The target is the bacterial histidine biosynthesis bifunctional protein HisIE, possibly a single domain of it.

Target sequence: MPTIVIDDRTKQVLMMAYVNEESFNLSLKTRQTWFWSRSRKELWHKGATSGNTQQIVSIDIDCDEDTLLMKVIPAGPACHTGHTSCFYRTILPVANEEE

Starting minibinder sequence: SEDIDDFAEQFFDKMYRRFPDLDGDELPAEFLNRFIERAEARGIDYEDALRRLAKGWDKFVERREAQS

Computed backbone of the complex, before any changes:
Amino acid sequence: MPTIVIDDRTKQVLMMAYVNEESFNLSLKTRQTWFWSRSRKELWHKGATSGNTQQIVSIDIDCDEDTLLMKVIPAGPACHTGHTSCFYRTILPVANEEE
Amino acid sequence: SEDIDDFAEQFFDKMYRRFPDLDGDELPAEFLNRFIERAEARGIDYEDALRRLAKGWDKFVERREAQS
């Protein structure tokens, strides 16, 4: 399923990628964006190596149920440099960590 | 609508011809913003532009990979 990622604070689109059942379940469990690489046929954790992970605030599905919208707080330099206020929005709910 | 669906196909056809090394895994913000701007210029609202972007991209990439 194609998935659009939007910065929840700035409302800017960040990227688009593909999500399958496995990557969707990982995204829910971690509250960080996980995708499915169709070219590499593997799971892909956005920002895992760089530390620029994307903290999920909400996931919406369109009315045709074939597109996801993920609103995120990115953990990149903009989050930590003070260009945007994001720290309270990156706190994970207890339920997400207990999965 | 049919107009935005035809527009989406033309947009992605041009994009992947110009940048043939782009794969189906990730589309960066620059291309998303360009699509949205052009859709809004055609009178498509922002949220509908996002839906058409995603559906058009997935359909285009799926068709392209089926031919490779």

All structures here, and all judgments of whether binding rises, falls or holds, are computed rather than measured.

## Variant 1

What do L27E, A29S and K55W do to the starting binder? Predicted affinity decreases. In the binder's loop, Glu27 gains a salt bridge to target Lys46 but gives up Leu27's packing and backbone hydrogen bonding with target Met16. Binder Ser29 loses the backbone bond to target Leu14, and Trp55 loses the salt bridges to target Asp64 and Asp66. The new charge pair probably cannot repay these losses.

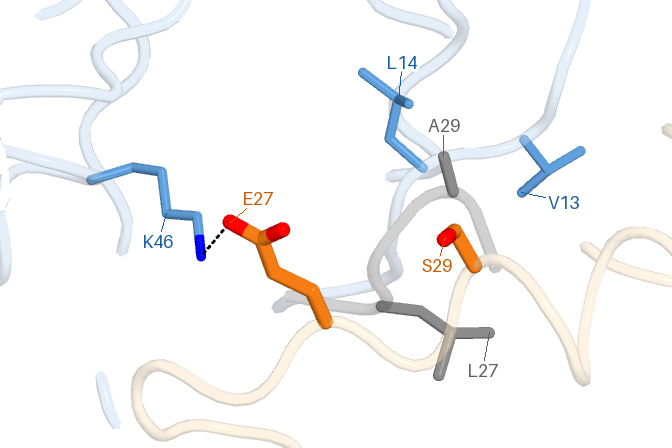
L27E and A29S near target Val13, Leu14 and Lys46, with the old binder laid onto the new pose, old side chains gray, new ones orange and target residues blue. Each close-up shows one of several predicted models, with close polar atoms joined by dashes; some don't hold up in repeat predictions, and the text doesn't count them.

## Variant 2

How does the binder fare with D25P, Y46F and K55Q? They are expected to hurt badly. Binder Asp25 hydrogen-bonds to target Ser37, Ser39 and the backbone of Arg38 and Ser39, which proline's side chain cannot do. Binder Gln55 loses the salt bridges too. Phe46 packs against target Ile6 and Val13, apparently too little compensation.

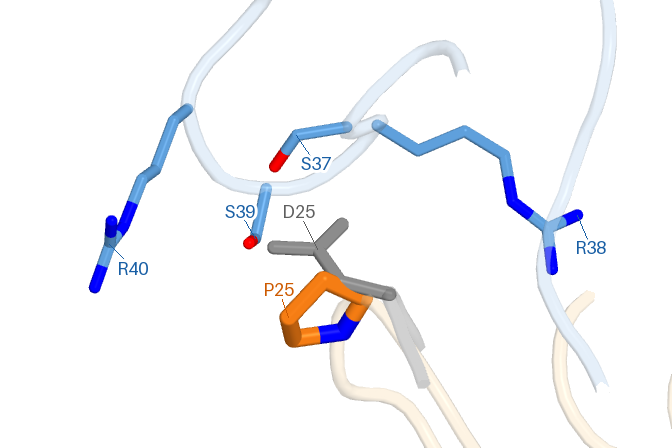
D25P beside target Ser37, Arg38, Ser39 and Arg40.

## Variant 3

What happens with L32K and K55R? Predicted affinity decreases sharply, and no reliable binding arrangement emerges. Leu32, in the binder's second helix, rests against target Val13, Met15 and Met16. Since arginine preserves the charge at position 55, lysine on that hydrophobic patch is the likelier problem, though neither is tested alone.

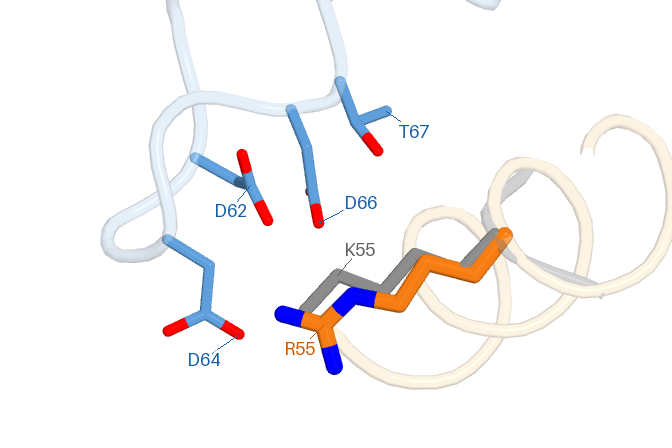
K55R laid onto the earlier design's pose, near target Asp62, Asp64, Asp66 and Thr67.

## Variant 4

Where do G24K, L27E and D58N lead? They are expected to hurt. Binder Lys24 sits near the like-charged target Arg40, Glu27 again trades target Met16 for Lys46, and Asn58 loses contact with target Pro2 and Arg38. The binder shifts and its Asp25 loses part of its hold, so several causes are plausible.

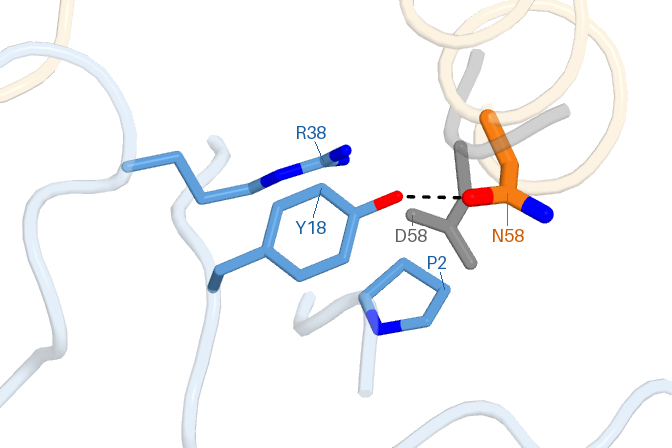
D58N with target Pro2, Tyr18 and Arg38.

## Variant 5

What follows from L32H and W57F? Predicted affinity decreases greatly, leaving no trustworthy model of the complex. Histidine brings a polar ring to the binder's hydrophobic position 32. In its third helix, phenylalanine offers less surface than Trp57, which covers target Pro2, Met16 and Ala17. Either could weaken the packing.

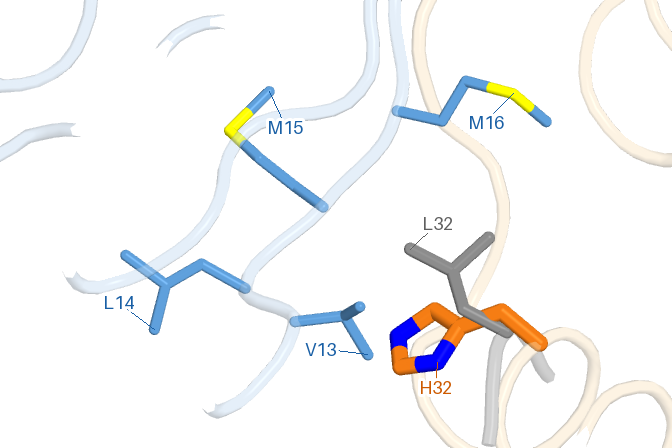
L32H laid onto the earlier design's pose, against target Val13, Leu14, Met15 and Met16.

## Variant 6

How do E26V and D58H compare with the start? Predicted affinity increases, and this variant becomes the running best. Binder Val26 packs against target Met15 and Ala17, while His58 keeps target Pro2 and both packs and hydrogen-bonds with Tyr18. Binder Trp57 and Val61 also settle against that tyrosine. Both replaced residues lose their salt bridges, but binder Glu65 now pairs with target Arg38. The cluster around Tyr18 may explain the gain.

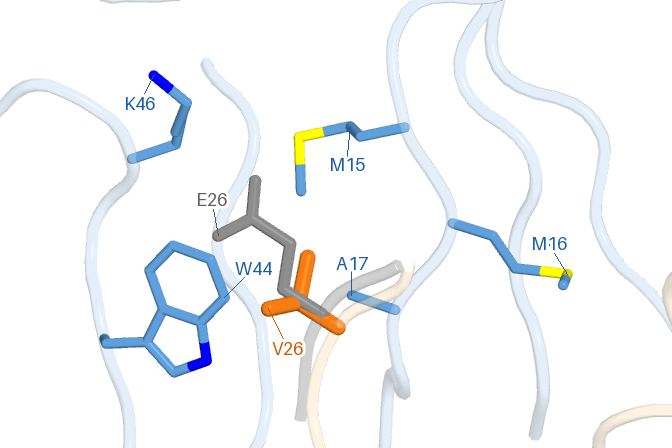
E26V among target Met15, Met16, Ala17, Trp44 and Lys46.

## Variant 7

What do A29L, H58L and V61F do to the running best? They are expected to hurt severely, and the binder cannot be placed with confidence. Leucine cannot reproduce binder His58's hydrogen bond to target Tyr18. Larger side chains at binder positions 29 and 61 may also crowd target Leu14 and Tyr18.

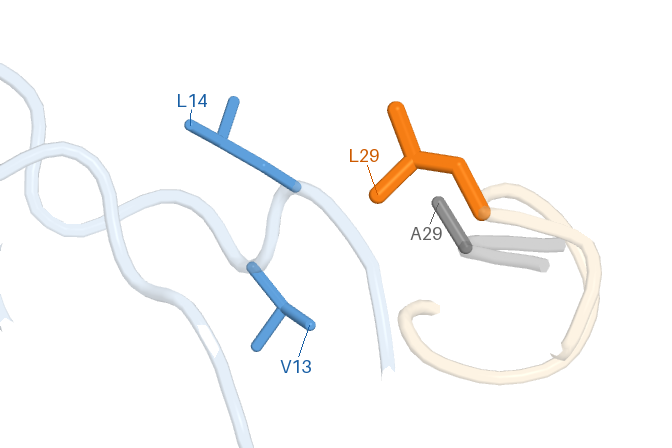
A29L beside target Val13 and Leu14.

## Variant 8

What comes of G24N, L32A and E62N? They are expected to help, giving a new running best. Binder Asn62 hydrogen-bonds to target Arg38, while Asn24 only grazes Tyr18. Binder Ala32 retains just target Val13, which binder Asn33 now packs against and hydrogen-bonds through the target's backbone. Binder Val26 moves onto target Trp44, and Ala29 loses its backbone bond. The smaller residue at 32 may let the helix reseat, but no substitution earns sole credit.

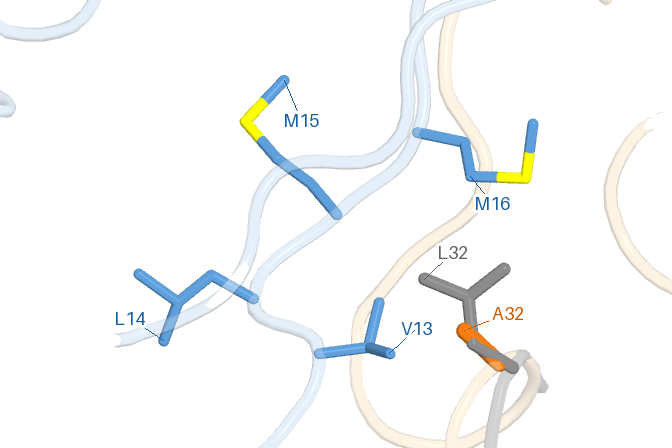
L32A facing target Val13, Leu14, Met15 and Met16.

## Variant 9

What is the effect of L27K and E65H? Predicted affinity decreases steeply. Binder Lys27 loses the hold on target Met16, His65 loses the salt bridge to target Arg38, and binder Asp25 lets go of the target backbone. Both charges tried at position 27 have now displaced the Met16 contact, suggesting that leucine helps seat this loop.

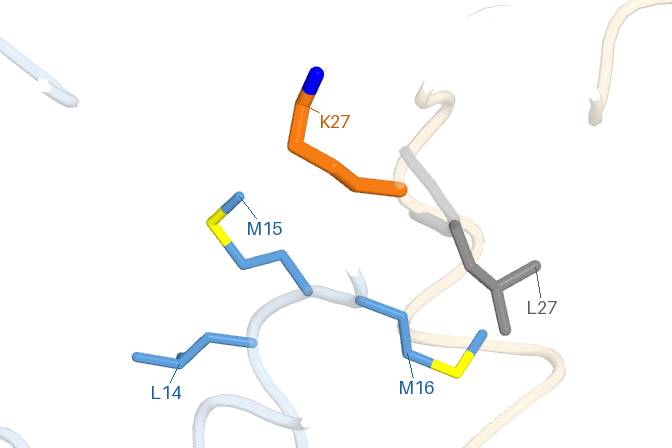
L27K near target Leu14, Met15 and Met16.

## Variant 10

How do Y46G, A54M and N62Q turn out? They are expected to hurt considerably. Binder Met54 adds target Met16 to alanine's contacts with Ile4 and Thr67. However, binder Gly46 loses tyrosine's hydrogen bond to the target Lys11 backbone, Gln62 loses the bond to target Arg38, and Val61 leaves target Tyr18. Glycine may also destabilize the third helix.

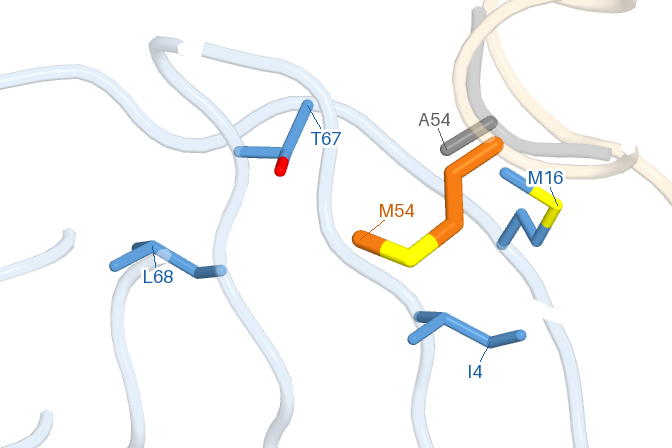
A54M among target Ile4, Met16, Thr67 and Leu68.

## Variant 11

What about D23S, A29G and I44V? Predicted affinity increases, and these substitutions join the running best. Binder Gly29 restores backbone hydrogen bonding with target Leu14, and Asn33 gains a bond to target Gln12. Binder positions 23 and 44 have no lasting target contact before or after. Glycine may allow a closer approach to the target strand, although indirect effects from the other two remain possible.

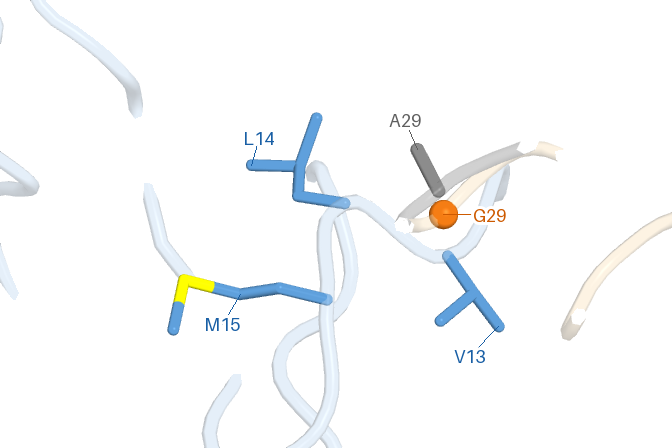
A29G alongside target Val13, Leu14 and Met15.

## Variant 12

How does the third helix respond to L50I, L53R and E65D? Predicted affinity decreases drastically, with no dependable docked structure. Binder Leu50 packs against target Ile4 and Ile6, and Leu53 against Met16. Arginine probably suits that nonpolar surface poorly. Isoleucine's different branching, or aspartate's shorter reach toward target Arg38, could contribute.

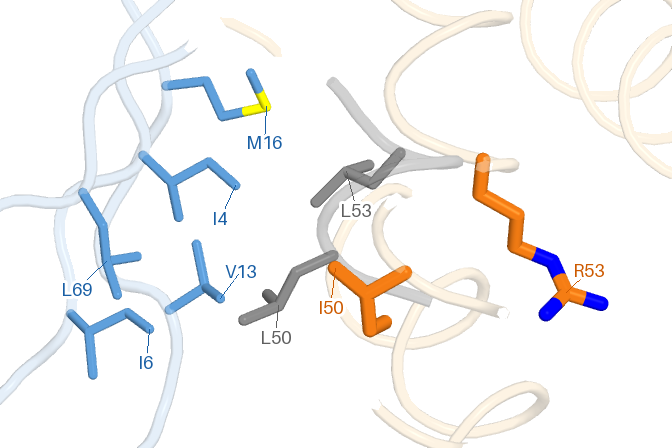
L50I and L53R laid onto the earlier design's pose, near target Ile4, Ile6, Val13, Met16 and Leu69.

## Variant 13

What changes with D25T, A54Y and V61L? They are expected to hurt a great deal. Binder Thr25 keeps hydrogen bonding to target Ser39 but not to Ser37 or the Arg38 backbone, and Leu61 only brushes target Tyr18. Binder Tyr54 adds hydrogen bonds to target Asp62 and Asp66, which seemingly cannot offset the loosening elsewhere.

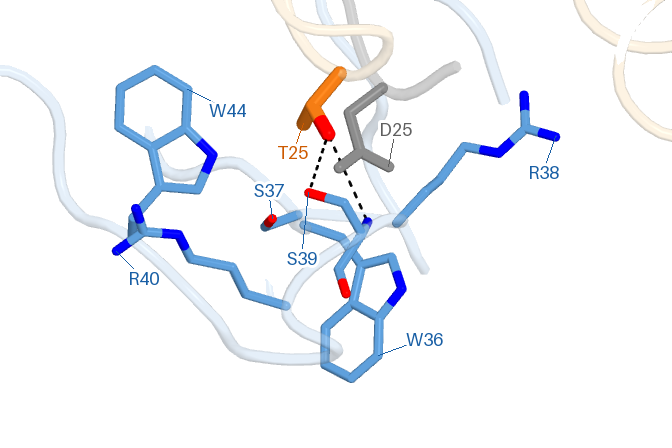
D25T with target Trp36, Ser37, Arg38, Ser39, Arg40 and Trp44.

## Variant 14

How do V26E, I36Y and A54W perform? Predicted affinity decreases markedly. Binder Glu26 recovers its salt bridge to target Lys46, Tyr36 finds no lasting contact, and Trp54 extends to target Pro2 and Met16. Meanwhile, binder Asn33, Leu50 and Lys55 lose contacts with target Gln12, Ile6 and Asp64, respectively. Bulk at position 54 may push neighboring residues off the surface.

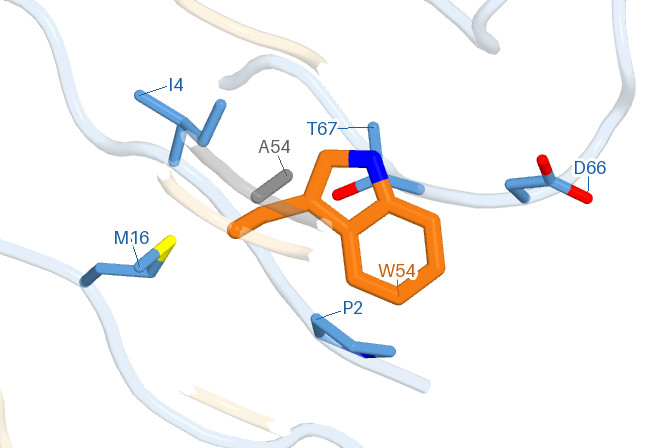
A54W against target Pro2, Ile4, Met16, Asp66 and Thr67.

## Variant 15

What results from N24L and K59R? Predicted affinity is essentially unchanged, so neither is kept. Binder position 24 only grazes target Tyr18 with either side chain, and position 59 makes no sustained contact, which probably explains the tolerance.

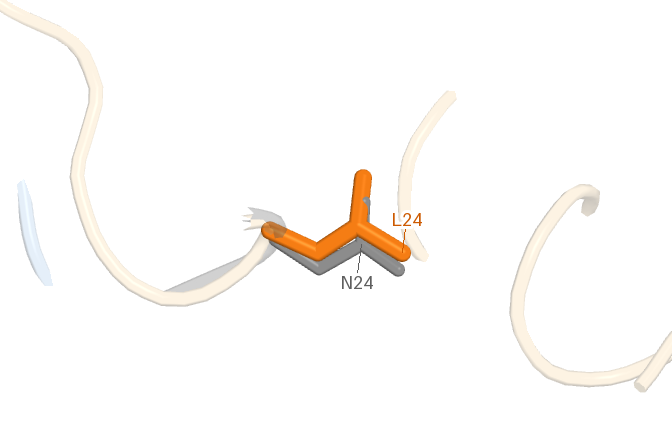
N24L, with no target residue close enough to be drawn.

## Variant 16

What do L27E, N33T and L50E bring? They are expected to hurt heavily, and no credible bound arrangement is found. Glutamates replace the binder leucines that cover target Met16, Ile4 and Ile6, where burying charge is likely costly. Threonine may also be too short to repeat binder Asn33's hydrogen bonds to target Gln12 and Val13.

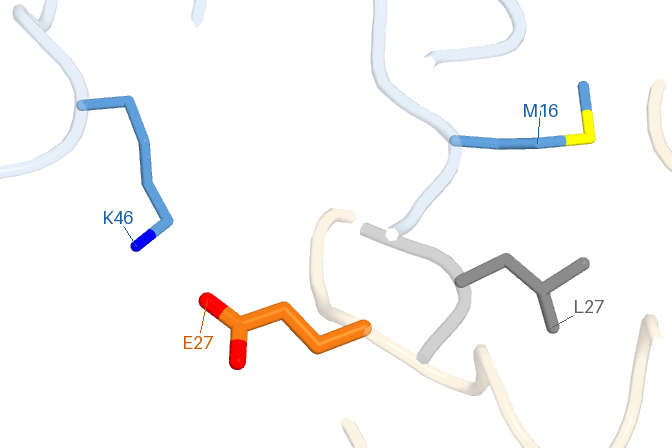
L27E laid onto the earlier design's pose, near target Met16 and Lys46.

## What the predictions favor

The overall best is variant 11, with far higher predicted affinity than the start. It carries D23S, G24N, E26V, A29G, L32A, I44V, D58H and E62N.

Final sequence: SEDIDDFAEQFFDKMYRRFPDLSNDVLPGEFANRFIERAEARGVDYEDALRRLAKGWHKFVNRREAQS

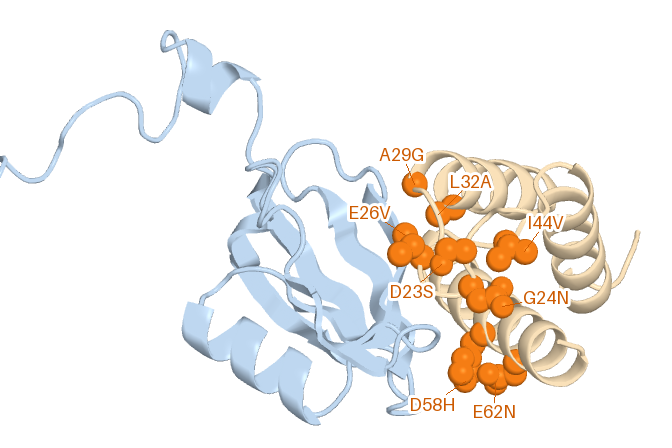
The whole final complex, with the target pale blue, the binder pale orange and side chains that differ from the start as orange spheres.

Because substitutions came in groups, preferences at single positions are inferences. In the binder's loop, the predictions favor Asp25 for hydrogen bonding to target Ser37 through Ser39, with nonpolar Val26 and Leu27 against target Trp44 and Met16. In the second helix, they favor small residues, Gly29 by the target Leu14 backbone and Ala32 by Val13, followed by Asn33 to bond with target Gln12 and Val13.

In the third helix, they favor hydrophobic Leu50, Leu53 and a small Ala54 over target Ile4, Ile6, Met16 and Thr67. Binder Trp57, His58 and Val61 gather around target Tyr18, with histidine supplying a hydrogen bond. Polar partners complete the interface: binder Lys55 for target Asp64, and binder Asn62 and Glu65 for target Arg38.

The predictions argue against charge at binder positions 27, 32, 50 and 53, bulk at 29, 54 and 61, and replacing Asp25. They also discourage gaining a salt bridge to target Lys46 at the expense of the contact with target Met16.